Tuning a nanobody against an Elusimicrobiota ferredoxin-type protein

A leucine on a helix near the target's N-terminus sits in the middle of this site, with nanobody side chains gathered around it. The target is a 4Fe-4S ferredoxin-type domain-containing protein from unclassified Elusimicrobiota.

Target sequence: MTSEQLRMLAALMEIELEFLEECVRCGAVCLEEQPESGPELTPAQLARLRRLQRLCRSLDIDVFAGCIIVDLLDRMDELQSELQRRRGRDESSFGSAGAPPD

Starting nanobody: QVQLQESGGGLVQAGGSLRLSCAASGSSISNDAVGWYRQAPGKQRELVAAILSDGTTLYANSVKGRFTISRDNAANTVYLQMNSLKPEDTAVYYCNVVRFEDPDVTPSYWGQGTQVTVSS

Predicted complex (target, then binder):
């Protein structure tokens, strides 16, 4: 993605350019091109970036620190979901553990 | 929910003009950001013009001075006026509406695309 395209994408999504650049550098978003979508933010990526931006502004912290917090919160949600599945019933049987291709 | 319909594409000779329309239905897009992308065969999709929620317009350098994005809120439609067209402008053009309604959900809507072909 060219720097011009990154600037325009930041503006279209109403994200500060320096914030978006830092998010890419920290790995909070991957702007690697996809065949079907090209150089764009998916709705999920945009939602994540906006949550991160609100967090950084609310706590007056940099993006790197915000990324760590968001990753930890995501991990906590995953663990809580796993605990809920185990408490409900251990009936989730899967016939296979097929891996996605790649 | 918003449905988008692009129109106005076609075949035009170099130096000609076309006006693309992105007509929205379902709800108003007057407060949304809208971008026009294009994708030529074998190339990456690129953002060429945008009109922001506050009315600010942006253009890629390759189209600056030739393309004009505008919004007609009464018609719930965004336009891309394309002048002085060049063969390198040949692409499928897509409109994209970005809505900032919910901090945890940022819906994005796409049209089906309209073909623009510029012959030498």
């Amino acid at each position: 993605m060219t720097s011009e395209q990154l600037r325009m994408l930041a503006a279209l999504m109403e994200i500060e350019l320096e914030f978006l650049e830092e998010c890419v550098r920290c790995g909070a978003v991957c702007l690697e091109e996809q065949p079907e979508s090209g150089p764009e933010l998916t709705p999920a990526q945009l939602a994540r970036l906006r949550r991160l931006q609100r967090l950084c502004r609310s706590l007056d912290i940099d993006v790197f620190a915000g990324c760590i917090i968001v990753d930890l919160l995501d991990r906590m949600d995953e663990l809580q979901s796993e605990l809920q599945r185990r408490r409900g019933r251990d009936e989730s049987s899967f016939g296979s553990a097929g891996a996605p291709p790649d | 929910q918003v449905q988008l319909q692009e129109s106005g594409g076609g075949l035009v000779q170099a130096g000609g003009s076309l006006r693309l329309s992105c007509a929205a239905s379902g709800s108003s897009i007057s407060n949304d950001a809208v971008g026009w992308y294009r994708q030529a065969p074998g190339k990456q999709r690129e953002l060429v013009a945008a009109i922001l929620s506050d009315g600010t317009t942006l253009y890629a350098n390759s189209v600056k001075g030739r393309f004009t994005i505008s919004r007609d809120n009464a018609a719930n439609t965004v336009y891309l006026q394309m002048n002085s067209l060049k063969p390198e402008d040949t692409a499928v053009y897509y409109c994209n509406v970005v809505r900032f309604e919910d901090p945890d959900v940022t819906p994005s809507y796409w049209g089906q695309g309209t073909q623009v072909t510029v012959s030498s």

Numbering runs sequentially along each chain, without an antibody scheme. That leucine is target L12, met by binder A33, Y37, L47 and V98. Further out, binder R45 and D104 form salt bridges with target E40 and R54, respectively. All structures and outcomes here come from computational prediction, and none from an assay.

The first mutant combines V98T and T106A in CDR3, and all told it is predicted to bind more weakly than the start. V98 lay against target L12 and M13, while T106 only grazed target P43, L46 and A47. The mutant cannot be placed reliably. A hydroxyl in a greasy contact may be the cost, but the two swaps cannot be separated.

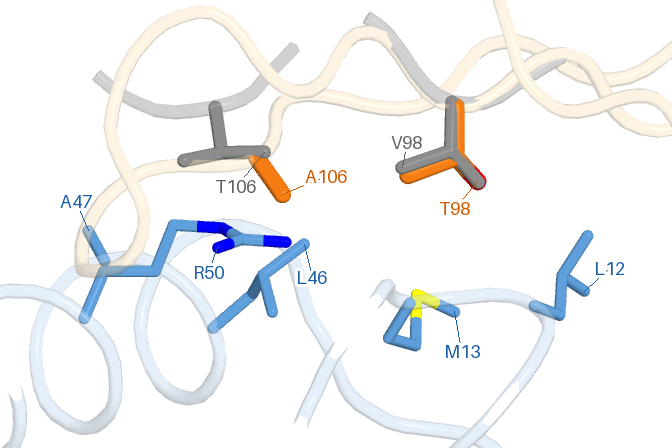
V98T and T106A laid onto the earlier pose, with old side chains gray, new ones orange and target L12, M13, L46, A47 and R50 blue. Only one of the repeated predictions is pictured each time, with dashes for its possible hydrogen bonds; the text goes by what most predictions agree on, which may be fewer bonds.

Pairing L58W in CDR2 with T106V performs far worse than the start in the prediction. L58 brushed target M8 and A11, and the mutant has no dependable pose. Tryptophan may be too bulky beside that helix, though the valine could also be responsible.

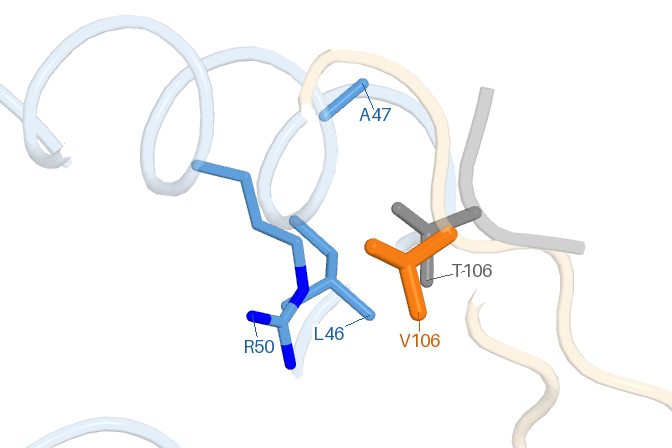
T106V laid onto the earlier pose, beside target L46, A47 and R50.

If L52R is engineered into CDR2, the target is expected to find it a tighter partner. Leucine touched target A11. Arginine keeps that contact, hydrogen-bonds to the A11 backbone and reaches target E14, whose acidic side chain plausibly welcomes a positive neighbor. Binder A50 also gains contact with target L12, and binder S53 a backbone hydrogen bond to E14. This becomes the current lead.

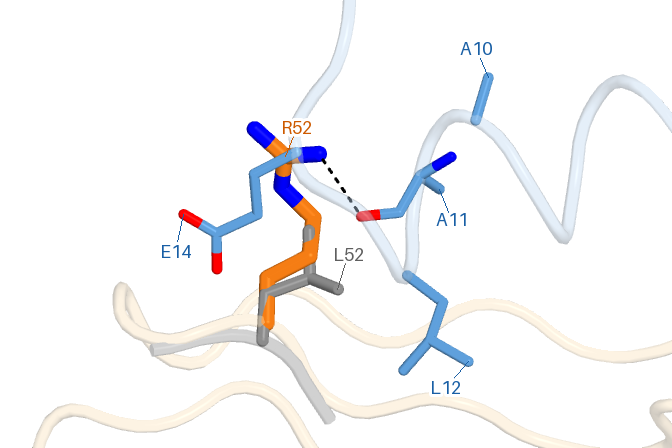
L52R with target A10, A11, L12 and E14.

Adding L58P gives a mutant predicted to bind more strongly. Proline rests against target A11 just as leucine did, and binder Q44 loses its contact with target P35, so the contacts do not explain the gain. Proline may stiffen the local backbone helpfully. The swap is carried forward alongside L52R.

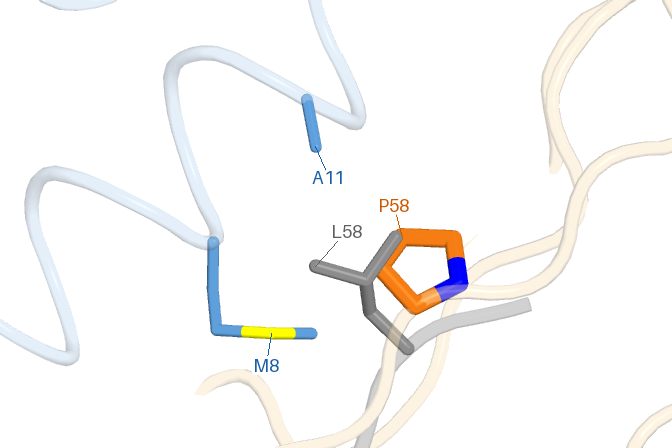
L58P with target M8 and A11.

V34P, in CDR1, is computed to perform far worse than the current lead. The valine hardly reached target L12, and the mutant finds no convincing placement. This position normally faces the nanobody core, so proline probably disturbs the strand supporting the binding face.

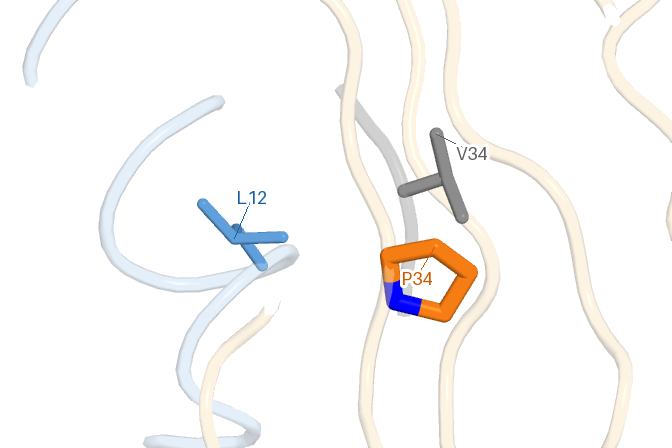
V34P with target L12.

With R52H, the nanobody is predicted to be a far looser partner. Histidine still touches target E14 but drops the hydrogen bond to the target A11 backbone. Being shorter and mostly neutral, it probably lacks the reach and charge that suit this spot.

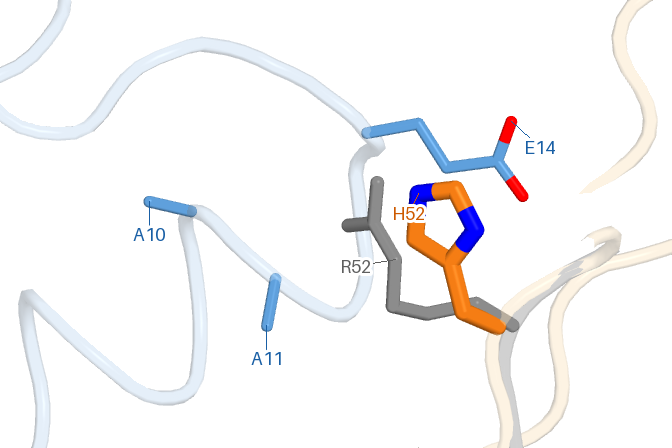
R52H with target A10, A11 and E14.

The mutant carrying R52Y and T106A is modelled as binding far more weakly. In the current lead, R52 engages target A11 and E14, and T106 leans on target L46. With no trustworthy pose for the mutant, this result alone cannot apportion the loss.

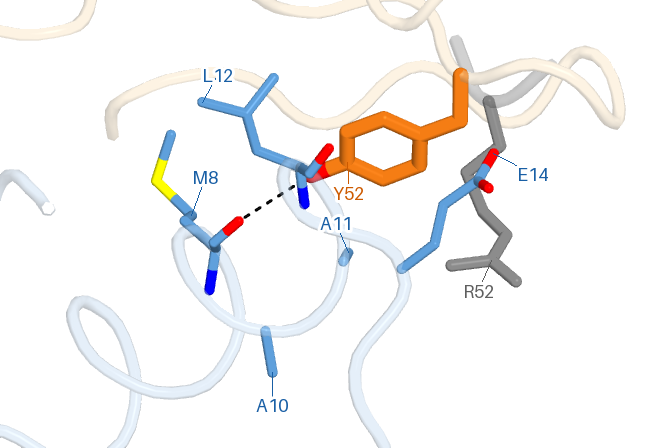
R52Y with target M8, A10, A11, L12 and E14.

G35D in CDR1 together with D104K in CDR3 is predicted to fare far worse than the current lead. G35 lay at the fringe of target L12, and D104 paired with target R54. The new pose is uncertain, and either swap could hurt: one puts a charge near the leucine, while the other sets lysine opposite arginine.

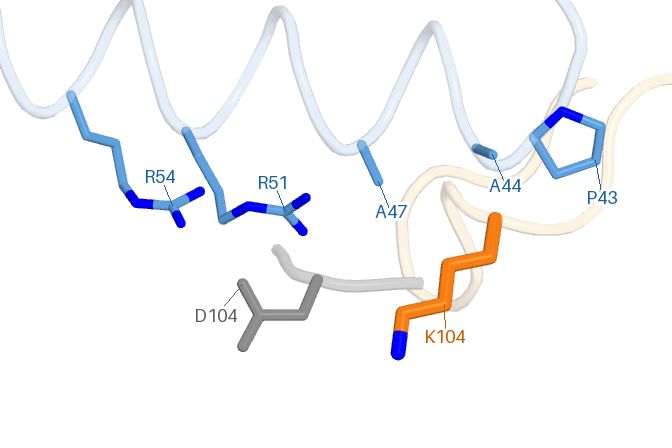
D104K laid onto the earlier pose, with target P43, A44, A47, R51 and R54.

Engineered alone, R52Y is expected to make a far looser partner, so it needs no help from T106A to do damage. Where arginine engaged target A11 and E14, tyrosine yields no reliable arrangement. As with histidine, a rigid ring seems a poor substitute for a flexible cation.

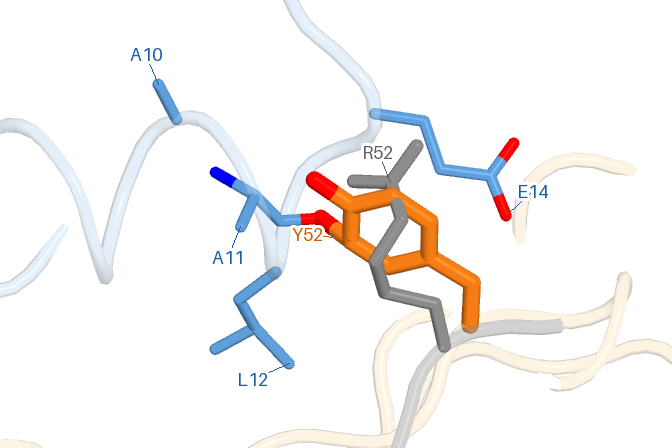
R52Y with target A10, A11, L12 and E14.

The CDR1 swap A33V is predicted to weaken binding greatly. Alanine sat against target L12, and the mutant cannot be positioned with confidence. Although valine is more hydrophobic, there is probably no room for its branch.

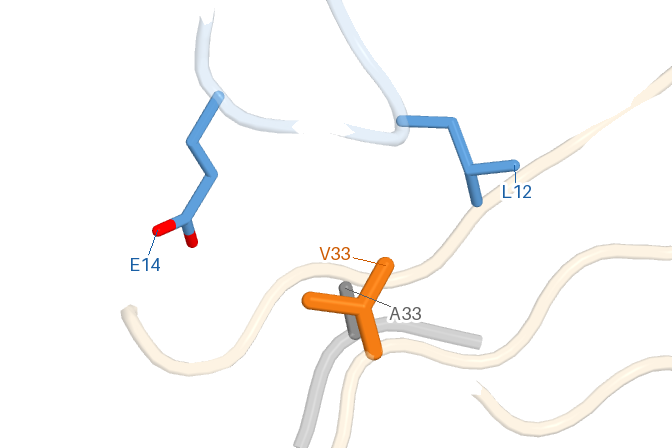
A33V with target L12 and E14.

R52K performs on par with the current lead in the prediction. Lysine contacts target A11 and E14 without the backbone hydrogen bond, and binder Q44 regains target P35. That suggests a long, positive side chain matters more than that particular bond. Arginine stays.

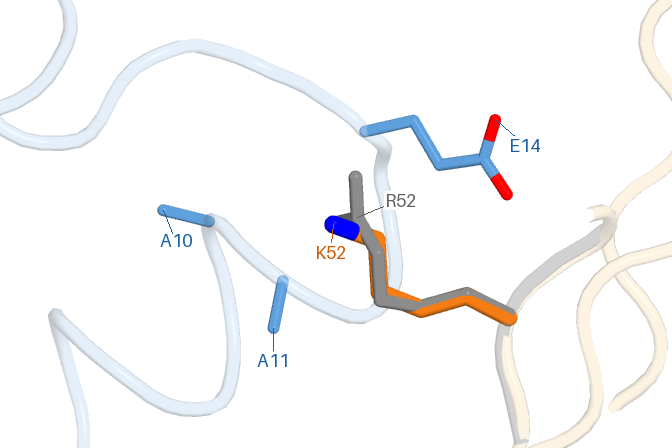
R52K with target A10, A11 and E14.

If D102S and T106F go into CDR3 together, the target is expected to find the nanobody a tighter partner. Position 102 makes no lasting target contact before or after. Threonine at 106 reached only target L46, whereas phenylalanine spreads across L46, A47 and R50, and binder S108 picks up target P43. The ring is the likelier cause, although no mutant isolates it. Both swaps join the current lead.

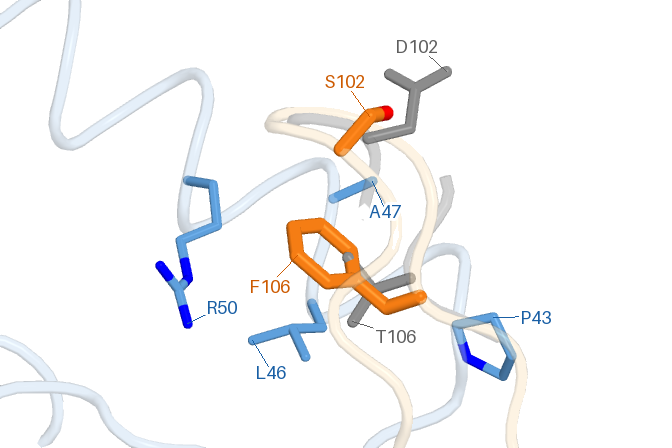
T106F and D102S with target P43, L46, A47 and R50.

All told, the P58M mutant is predicted to bind more weakly. Methionine keeps proline's contacts with target M8 and A11 and adds target R7, but binder R52 no longer nestles against A11. Touching more of the helix brings no benefit, perhaps because a compact, rigid residue here leaves its neighbors better seated.

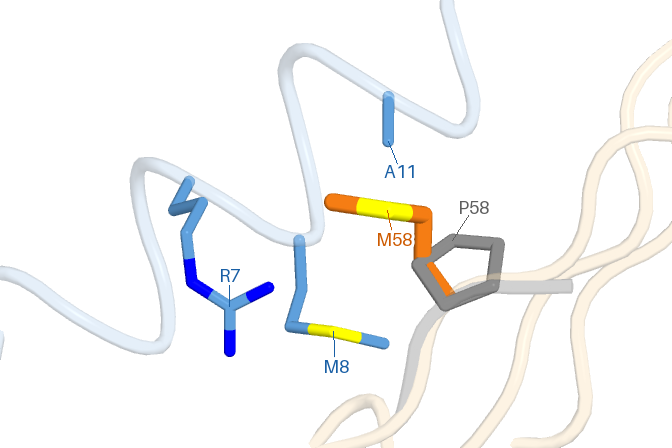
P58M with target R7, M8 and A11.

S53A, in CDR2, is computed to do worse than the current lead. Serine hydrogen-bonded to target E14 through both backbone and side chain, while alanine makes no persistent contact. Binder R52 also loses its hold on target A11, and binder Y37 its bond to the target P39 backbone, though binder Q44 gains target G38. The hydroxyl appears to help anchor the loop.

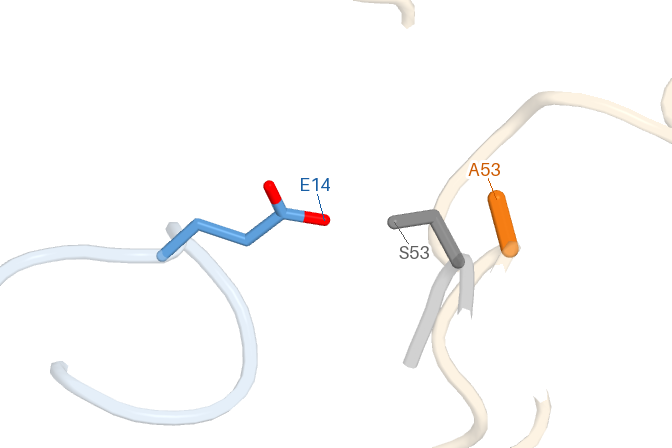
S53A with target E14.

A33M is predicted to make the nanobody a far looser partner. Alanine by now only skims target L12 and E14, and methionine presses against both as well as M13. However, the pose shifts: binder F100 leaves target M13 and E14, and binder Y37 loses its bond to target P39. Together with A33V, this points to a tight limit on size.

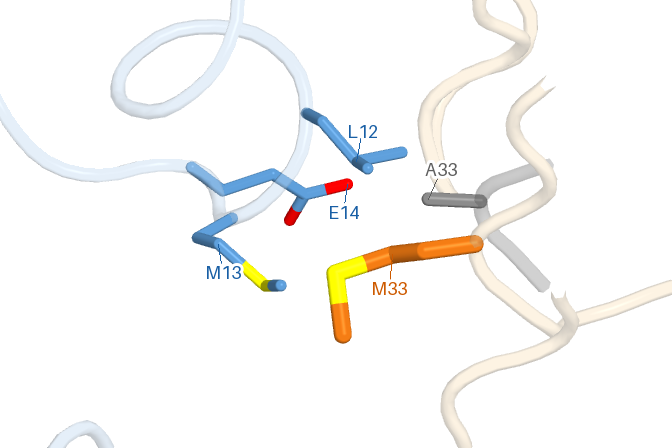
A33M with target L12, M13 and E14.

The D104H mutant is modelled as binding about as strongly as the current lead. A hydrogen bond replaces the salt bridge to target R54, and binder Q44 gains contact with target Q34. A polar partner for R54 seems sufficient, and aspartate is retained.

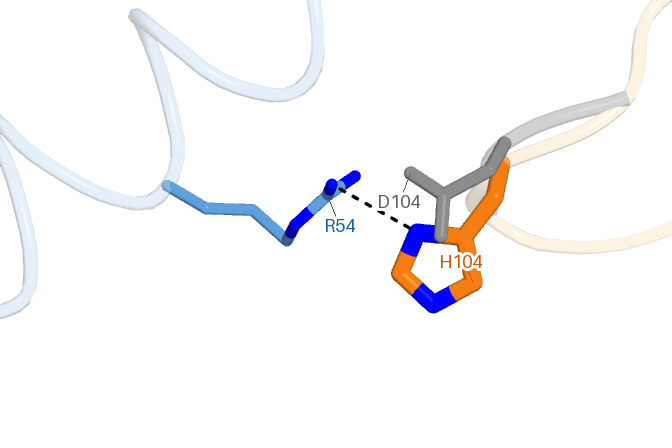
D104H with target R54.

The best design overall carries L52R, L58P, D102S and T106F. It is predicted to bind far better than the start, with moderate confidence in the modelled interface.

Final nanobody: QVQLQESGGGLVQAGGSLRLSCAASGSSISNDAVGWYRQAPGKQRELVAAIRSDGTTPYANSVKGRFTISRDNAANTVYLQMNSLKPEDTAVYYCNVVRFESPDVFPSYWGQGTQVTVSS

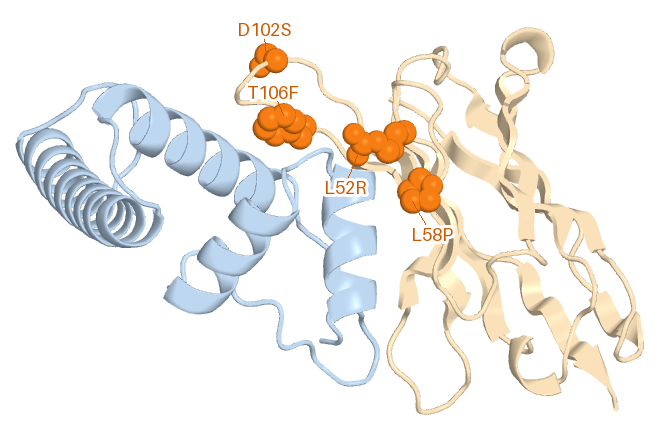
The final complex, with the target pale blue, the binder pale orange and the side chains that differ from the start as orange spheres.

The predictions favor a binder that cradles target M8, A11, L12 and M13 with a snug, largely hydrophobic surface, here binder Y37, L47, A50, P58, V98 and F100. Beside target E14 they favor a long cation at binder position 52, either arginine or lysine, and a hydrogen-bonding serine at 53. Proline is preferred at 58, and phenylalanine at 106, tested only alongside D102S, appears to suit target L46, A47 and R50. Polar contacts complete the rim, with binder N61 meeting target E4, binder R45 meeting target E40, and aspartate or histidine at 104 meeting target R54.

The predictions disfavor larger residues at binder position 33, proline at 34, rings at 52, alanine at 53 and methionine at 58. Aspartate at 35, tryptophan at 58, threonine at 98, lysine at 104 and alanine or valine at 106 appear only in losing pairs, so the case for avoiding each is less certain.